The target is the iron donor protein CyaY from Porticoccus: MTEIGFTQLADELMLSVEDAIEGSGLDIDYESTGGVLTLTIEAENSKVIVSRQRAMSQVWLAARSGGFYLDHHDQNWRCTTTGETFEALLNRVCREQGAGEQEVFERSNG

The starting nanobody, numbered sequentially along its chain: QVQLQESGGGLVQAGGSLRLSCAASGSLDGLLARGWYRQAPGKEREFVAGILDDGNLMYADSVKGRFTISRDNDTVYLQMNSLKPEDTAVYYCAARLLEDDDDGDSVEYWGQGTQVTVSS

The two are predicted to dock like this:
Amino acid sequence: MTEIGFTQLADELMLSVEDAIEGSGLDIDYESTGGVLTLTIEAENSKVIVSRQRAMSQVWLAARSGGFYLDHHDQNWRCTTTGETFEALLNRVCREQGAGEQEVFERSNG
Amino acid sequence: QVQLQESGGGLVQAGGSLRLSCAASGSLDGLLARGWYRQAPGKEREFVAGILDDGNLMYADSVKGRFTISRDNDTVYLQMNSLKPEDTAVYYCAARLLEDDDDGDSVEYWGQGTQVTVSS
Repeated sequence: MTEIGFTQLADELMLSVEDAIEGSGLDIDYESTGGVLTLTIEAENSKVIVSRQRAMSQVWLAARSGGFYLDHHDQNWRCTTTGETFEALLNRVCREQGAGEQEVFERSNG
Repeated sequence: QVQLQESGGGLVQAGGSLRLSCAASGSLDGLLARGWYRQAPGKEREFVAGILDDGNLMYADSVKGRFTISRDNDTVYLQMNSLKPEDTAVYYCAARLLEDDDDGDSVEYWGQGTQVTVSS
């Protein structure tokens, strides 16, 4: 699977967002069209966009607070500028944009 | 396939204003977002402001309330008010477009940059 590495890893990440949203109970709609994942946070009608940049082996996340680039290292996607995991970054931007206190990606206490 | 050209940079005293422009030539088919990044000497390039193709606005916390991004056809603007010495940087225009090959990947295009210098 390493030969298809980036695209498969990025697609798995984007699917994990959809699963996490459904498991969270948060009022966030999502649409995956043309390889772009768009989240709509209903409380503020605000958007978060996720897309792939295969040439750079990066995932891009656009939110009200910025455009963020994520590299895959050591089984995690991490923001190049903040060092946050994708999950932490997504939780943060969704909270900032009206998603409430419950996180999209809940962390276990284990 | 898309070319971006910034203009409007210069030297200004703290508290002053500048307006940057970014003209695009070529096709904007597949446009996801356009925006501005900046890079000060010895620092990494950082996001400043952006506008999604649907009109949704994005701002870094450091510029919120002082900078305004807008667009008019193939041109994106950055109005910079209440400028501070820490805003000194080369400002780059960027555009992100979906590739026309059904893979769903995007590509980012960059301008050559325009210098903004804010004196104290």

All structures and outcomes here are computed rather than measured, with each effect drawn from a comparison of predicted interfaces.

## Step 1: Y59G/G104F

The binder's Y59 makes a backbone hydrogen bond with target R64, while its G104 grazes target G34, G35 and R52. What does Y59G/G104F do?

The pair is predicted to destabilize the complex, so the starting design remains the parent sequence. G59 keeps the backbone bond, and F104 rests on target G34. These contacts don't explain the loss, though adding one glycine and removing another may alter loop flexibility.

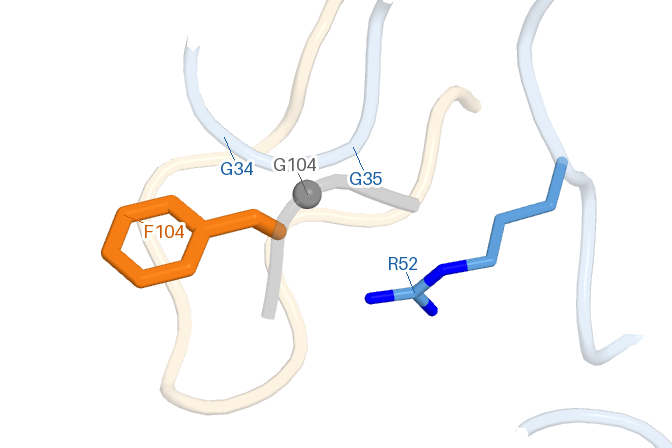
G104F beside target G34, G35 and R52, with the old side chain gray, the new one orange and target residues blue. In every panel, a dashed line is a polar contact in that particular model; a bond that most other predictions lack is treated as absent in the text.

## Step 2: D54S/D103E

In the binder, D54 brushes target K47, and D103 has a backbone hydrogen bond to target R52 and a salt bridge to target R54. How does D54S/D103E fare?

It is predicted to stabilize the complex and becomes the parent sequence. S54 settles against target K47, while E103 keeps both bonds and also leans on target R54. Closer packing at either site could be responsible, although binder M58 loses contact with target A63.

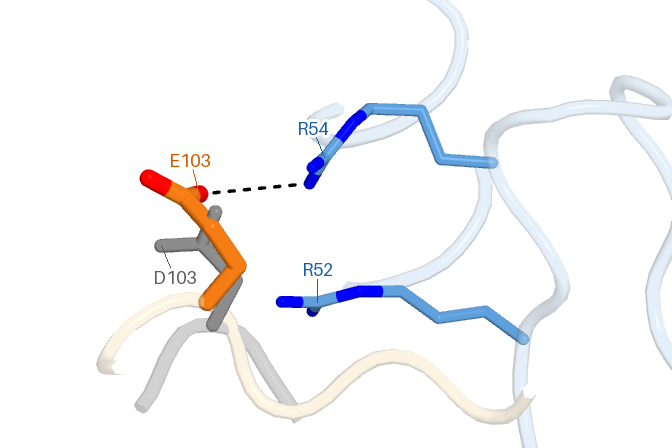
D103E with target R52 and R54.

## Step 3: N56Q/Y59F/E103D

Binder N56 skims target N45, S46 and K47, Y59 bonds to the backbone of target R64, and E103 engages target R52 and R54. What follows from N56Q/Y59F/E103D?

The trio is predicted to stabilize the complex and is carried forward. Q56 lies against target K47 and hydrogen bonds to its backbone, F59 keeps its backbone bond, and M58 regains target A63. D103 retains only the bond to target R52. Glutamine's extra reach is a plausible cause, but no substitution is isolated.

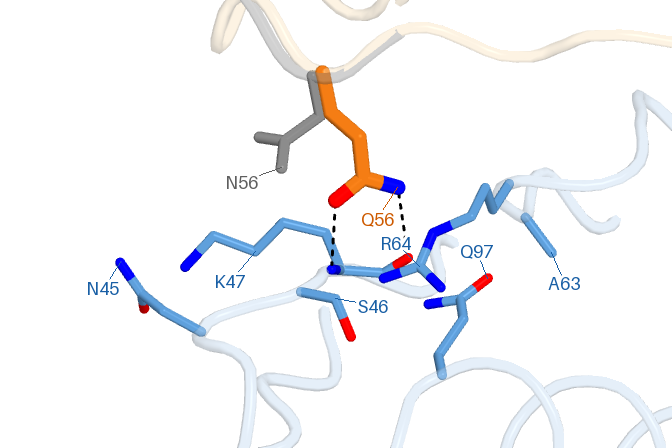
N56Q near target N45, S46 and K47.

## Step 4: D105E/S106N

Binder D105 forms salt bridges with target R52 and R54. Its neighbor S106 hydrogen bonds to target S51 and the backbone of R52. Where does D105E/S106N lead?

It is predicted to destabilize the complex greatly and is dropped. E105 holds target R54, and N106 still bonds to target S51, but both let go of R52. Losing the backbone pairing there may loosen the binder's CDR3 loop.

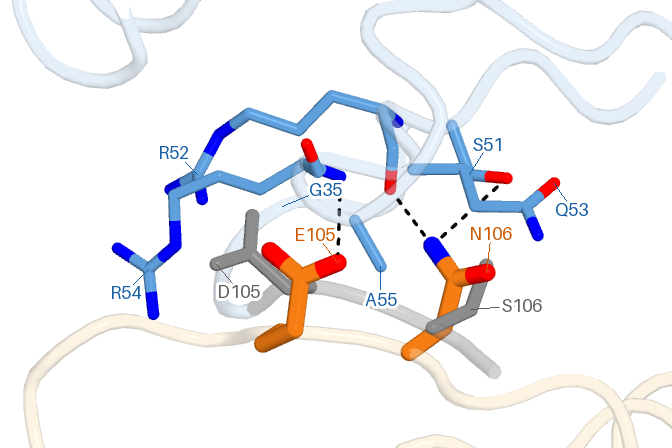
S106N and D105E around target S51, R52 and R54.

## Step 5: L52V/Q56M/M58K

In the binder's CDR2, L52 touches target I49, Q56 holds target K47, and M58 covers target A62, A63, R64 and G66. What about L52V/Q56M/M58K?

Severe destabilization is predicted, and the parent sequence stays. The binder has no reliable placement, so its contacts can't be read. One possible problem is lysine's charge in a snug spot beside target R64.

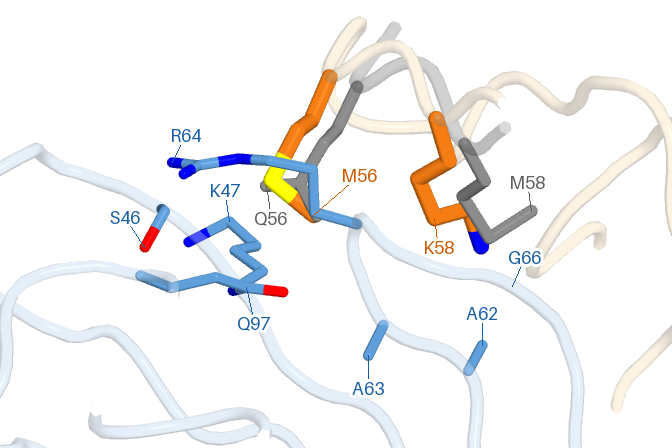
M58K and Q56M with target K47, A62, A63 and R64.

## Step 6: L98V/D105E

Binder L98 sits against target V36, and D105 pairs with target R52 and R54. Does L98V/D105E shift the balance?

Predicted stability is about the same, so the parent sequence is kept. The shorter V98 hardly reaches target V36, E105 preserves both salt bridges, and binder G104 gains a backbone bond with target G35. Glutamate's acceptance here points to S106N as the likelier problem in step 4.

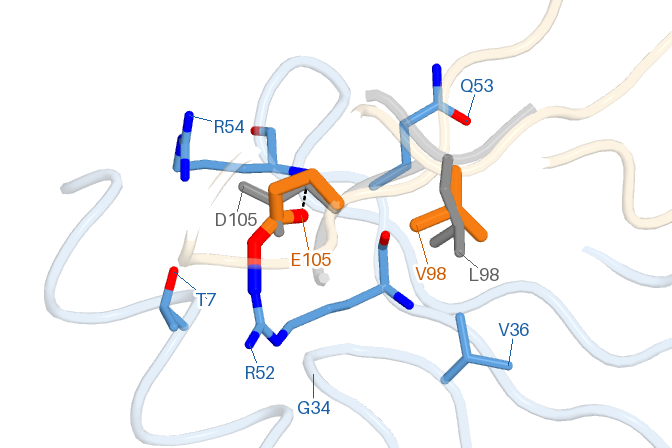
D105E and L98V near target V36, R52 and R54.

## Step 7: L32Y/R96I/L98Y

The binder's L32 and L98 both contact target V36, while R96 bonds to target Q53 and lies on target W60. What happens with L32Y/R96I/L98Y?

This set is predicted to destabilize the complex sharply and is discarded. No dependable binding geometry emerges. Two tyrosines might crowd target V36, and isoleucine cannot supply arginine's side-chain hydrogen bond.

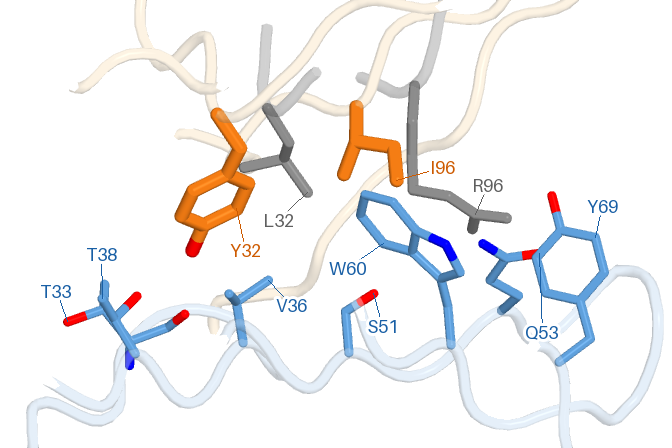
R96I and L32Y with target V36, Q53 and W60.

## Step 8: L57D/D105Y

Binder L57 only just reaches target R64, whereas D105 bridges target R52 and R54. How does the complex respond to L57D/D105Y?

Little change in stability is predicted, and neither substitution is kept. D57 stays peripheral. Y105 spreads over target F6, R52, Q53 and R54 and bonds to target T7, while binder E99 picks up a salt bridge to target R54. These gains may offset the lost aspartate.

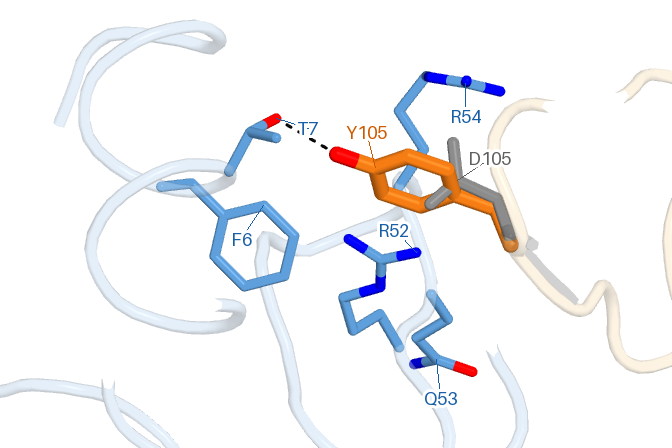
D105Y among target F6, T7, R52, Q53 and R54.

## Step 9: D105Q/S106T/E108R

Binder D105 and S106 grip target S51, R52 and R54, and E108 rests on target Y69 and hydrogen bonds to it. What comes of D105Q/S106T/E108R?

The combination is predicted to destabilize the complex heavily, leaving the parent sequence in place. Q105 has no salt bridges, and T106 loses the target S51 bond and the backbone-to-backbone pairing, though it still bonds to target R52. R108 keeps hold of target Y69. A more positive loop probably suits this arginine-bearing surface poorly.

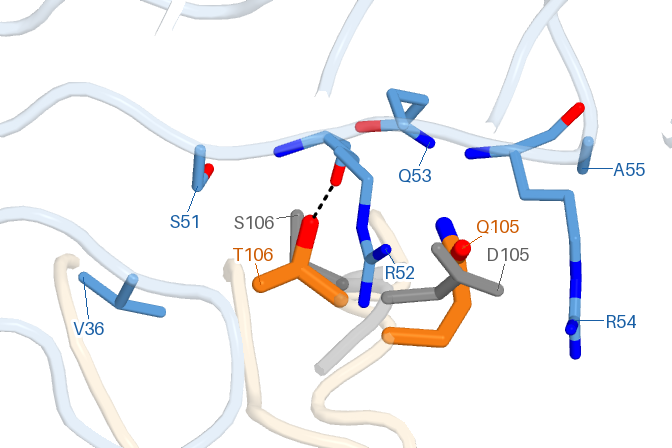
S106T and D105Q beside target S51, R52 and R54.

## Step 10: D105E/E108Y

With binder D105 on target R52 and R54, and E108 on target Y69, what is the effect of D105E/E108Y?

The prediction is a much less stable complex, and the pair is set aside. E105 keeps its salt bridge only to target R54. Y108 reaches target W60 and Y69, but binder A33, R96 and L98 lose their respective contacts with target W60, Q53 and V36. Since D105E is tolerated in step 6, the bulky tyrosine may be displacing its neighbors.

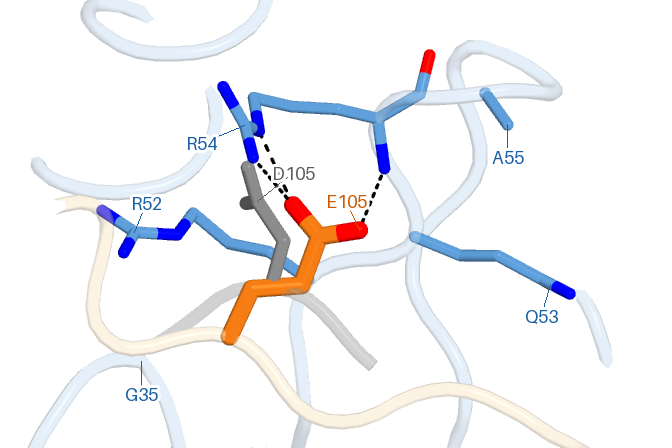
D105E next to target R52, Q53 and R54.

## Step 11: L32I/Q56N

Binder L32 meets target V36, and Q56 bonds to the backbone of target K47. Does L32I/Q56N make a difference?

Hardly any is predicted, so the parent sequence stands. I32 still meets target V36, and N56 touches target K47 without the hydrogen bond. That bond alone may therefore not account for step 3.

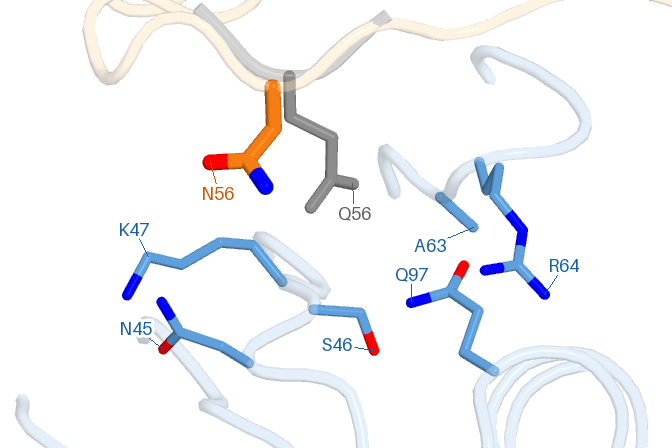
Q56N alongside target N45, S46 and K47.

## Step 12: L52F/S54R/L98V

The binder's L52 and L98 rest on target I49 and V36 respectively, and its S54 now only grazes target K47. How does L52F/S54R/L98V turn out?

It is predicted to destabilize the complex and is not retained. F52 spans target K47, I49 and A62, and V98 contacts target V36, but binder A33 leaves target W60. The new arginine finds no steady partner and may be repelled by target K47. Added CDR3 backbone bonds to target G35 apparently don't compensate.

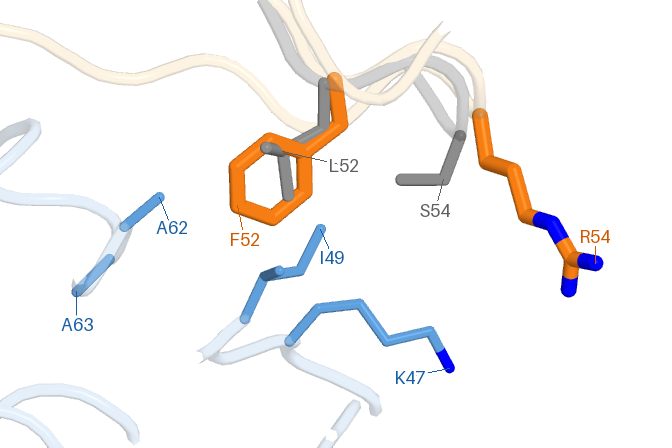
L52F and S54R near target K47, I49 and A62.

## Step 13: R96Y/S106V

Binder R96 contacts target Q53 and W60, and S106 bonds to target S51 and R52. What does R96Y/S106V bring?

The complex is predicted to be about as stable as before, and the parent sequence continues. Y96 lies on target W60 and Y69, bonding to the latter as binder Y37 switches its bond to W60. V106 nestles against target S51 and Q53 and preserves the backbone pairing with R52, which may matter more than serine's hydroxyl.

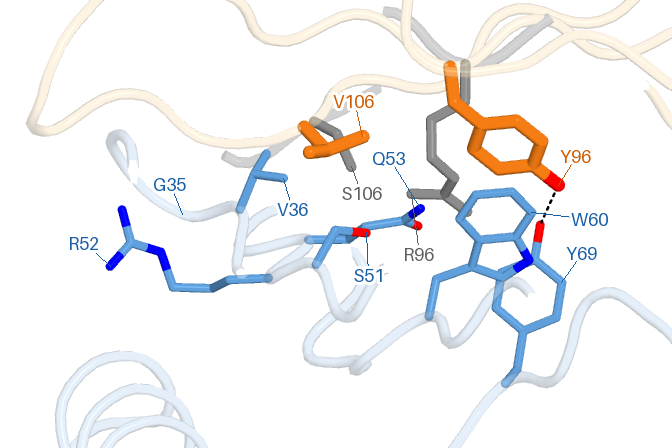
S106V and R96Y with target S51, R52, W60 and Y69.

## Step 14: L32F/E108Q

Binder L32 touches target V36, while E108 leans on and bonds to target Y69. Where does L32F/E108Q leave the complex?

A large destabilization is predicted, so both are dropped. F32 extends across target V36, I49 and W60, and Q108 keeps the bond to target Y69 but loses the packing. Crowding by the ring or loss of the negative charge could each be to blame.

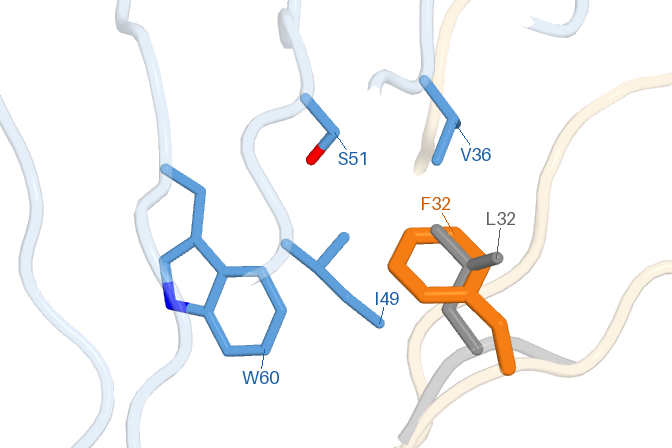
L32F among target V36, I49 and W60.

## Step 15: L52F/L98M

Binder L52 covers target I49, and L98 covers target V36. What changes with L52F/L98M?

Predicted stability holds roughly level, and the parent sequence is unchanged. F52 again adds target K47 and A62, M98 adds target T33, and binder A33 again loses target W60. Gains and losses may cancel, which makes S54R the stronger suspect in step 12.

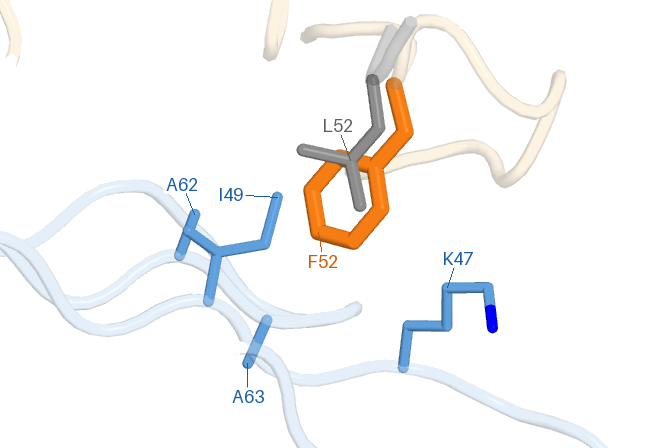
L52F beside target K47, I49 and A62.

## Step 16: L32I/S54N/F59Y

In the binder, L32 contacts target V36, S54 skims target K47, and F59 pairs with the backbone of target R64. How about L32I/S54N/F59Y?

The set is predicted to be essentially neutral and is not adopted. Each new residue repeats its predecessor's contact, which probably explains the tolerance.

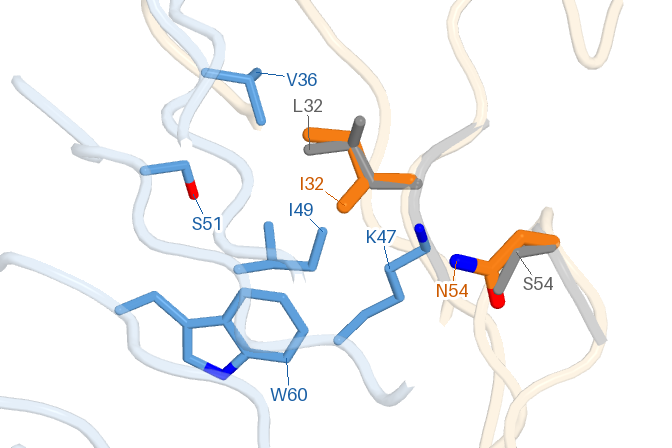
L32I and S54N with target V36 and K47.

## Step 17: L52P/M58L/S106V

Binder L52 sits on target I49, M58 lies along target A62 to R64 and G66, and S106 bonds to target S51 and R52. What results from L52P/M58L/S106V?

These substitutions are predicted to destabilize the complex severely and are discarded. The binder's position becomes uncertain. As S106V is tolerated in step 13, suspicion falls on proline distorting CDR2 or branched leucine fitting poorly in methionine's place.

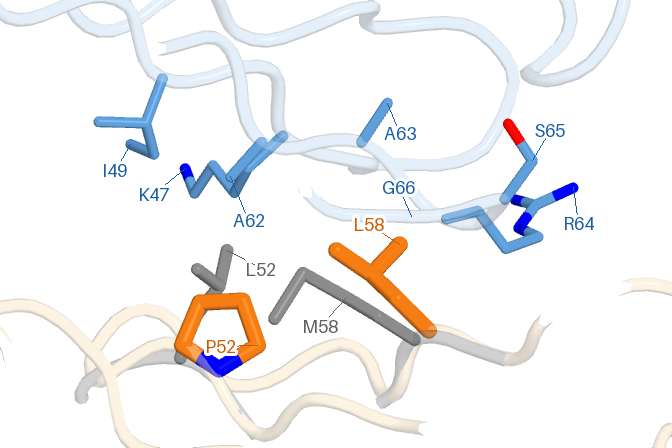
M58L and L52P, laid onto the parent sequence's pose, near target I49, A62 and R64.

## Step 18: L52Y/G104K/E108Q

Binder L52 contacts target I49, G104 brushes target G34, G35 and R52, and E108 holds target Y69. How does L52Y/G104K/E108Q compare?

It is predicted to destabilize the complex strongly, so the parent sequence remains. Without a trustworthy arrangement, contacts offer no explanation. It does share E108Q with step 14, and lysine adds positive charge near target R52.

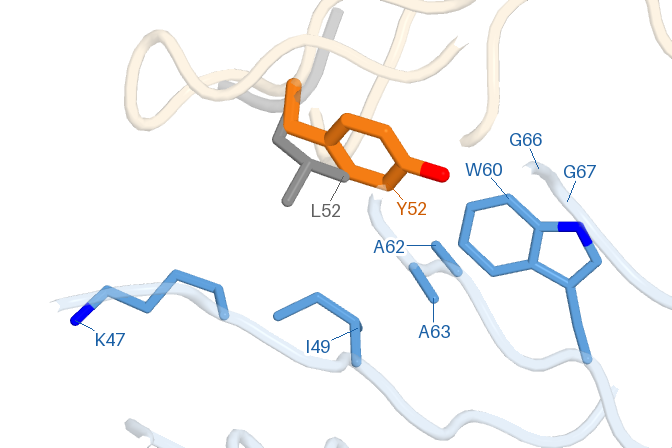
L52Y, laid onto the parent sequence's pose, with target K47, I49 and W60.

## Step 19: Q56Y/L98F/D103F

Binder Q56 engages target K47, L98 touches target V36, and the backbone of D103 bonds to target R52. What does Q56Y/L98F/D103F do?

A steep loss of stability is predicted, and the variant is dropped. No clear binding mode is found. Three aromatic rings may be too bulky, but their effects can't be separated.

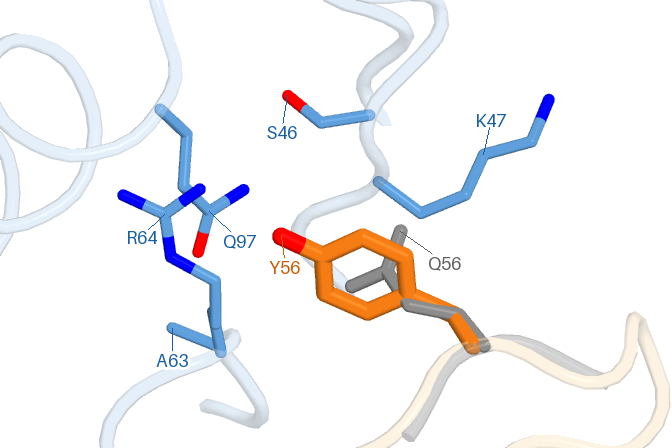
Q56Y near target S46, K47 and R64.

## The resulting design

The best design comes from step 3 and differs from the start by D54S/N56Q/Y59F: QVQLQESGGGLVQAGGSLRLSCAASGSLDGLLARGWYRQAPGKEREFVAGILDSGQLMFADSVKGRFTISRDNDTVYLQMNSLKPEDTAVYYCAARLLEDDDDGDSVEYWGQGTQVTVSS

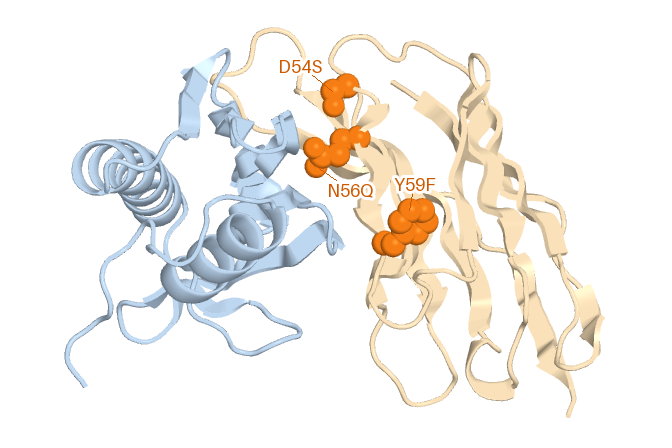
The whole final complex, with the target pale blue, the binder pale orange and side chains that differ from the start as orange spheres.

## What CyaY wants from a binder

The predictions favor modest hydrophobic side chains over the target's strands: binder L32 and L98 on target V36, A33 on target W60, and L52 on target I49. Binder R96 also covers target W60, while Y37 and E108 hold target Y69. In CDR2, they favor a small neutral residue at 54, glutamine or asparagine at 56, methionine at 58 and an aromatic residue at 59.

In CDR3, the favored pattern is a residue at 106 that keeps the backbone pairing with target R52, as serine does and valine can. Position 105 suits an acid facing target R52 and R54, though tyrosine's broad packing appears able to stand in.

The predictions argue against adding positive charge near target K47, R52 or R64, placing an aromatic ring at binder position 32, and replacing binder M58 or E108. Each of these comes bundled with other substitutions, so the individual warnings are inferences. Extra contacts alone do not reliably improve predicted binding.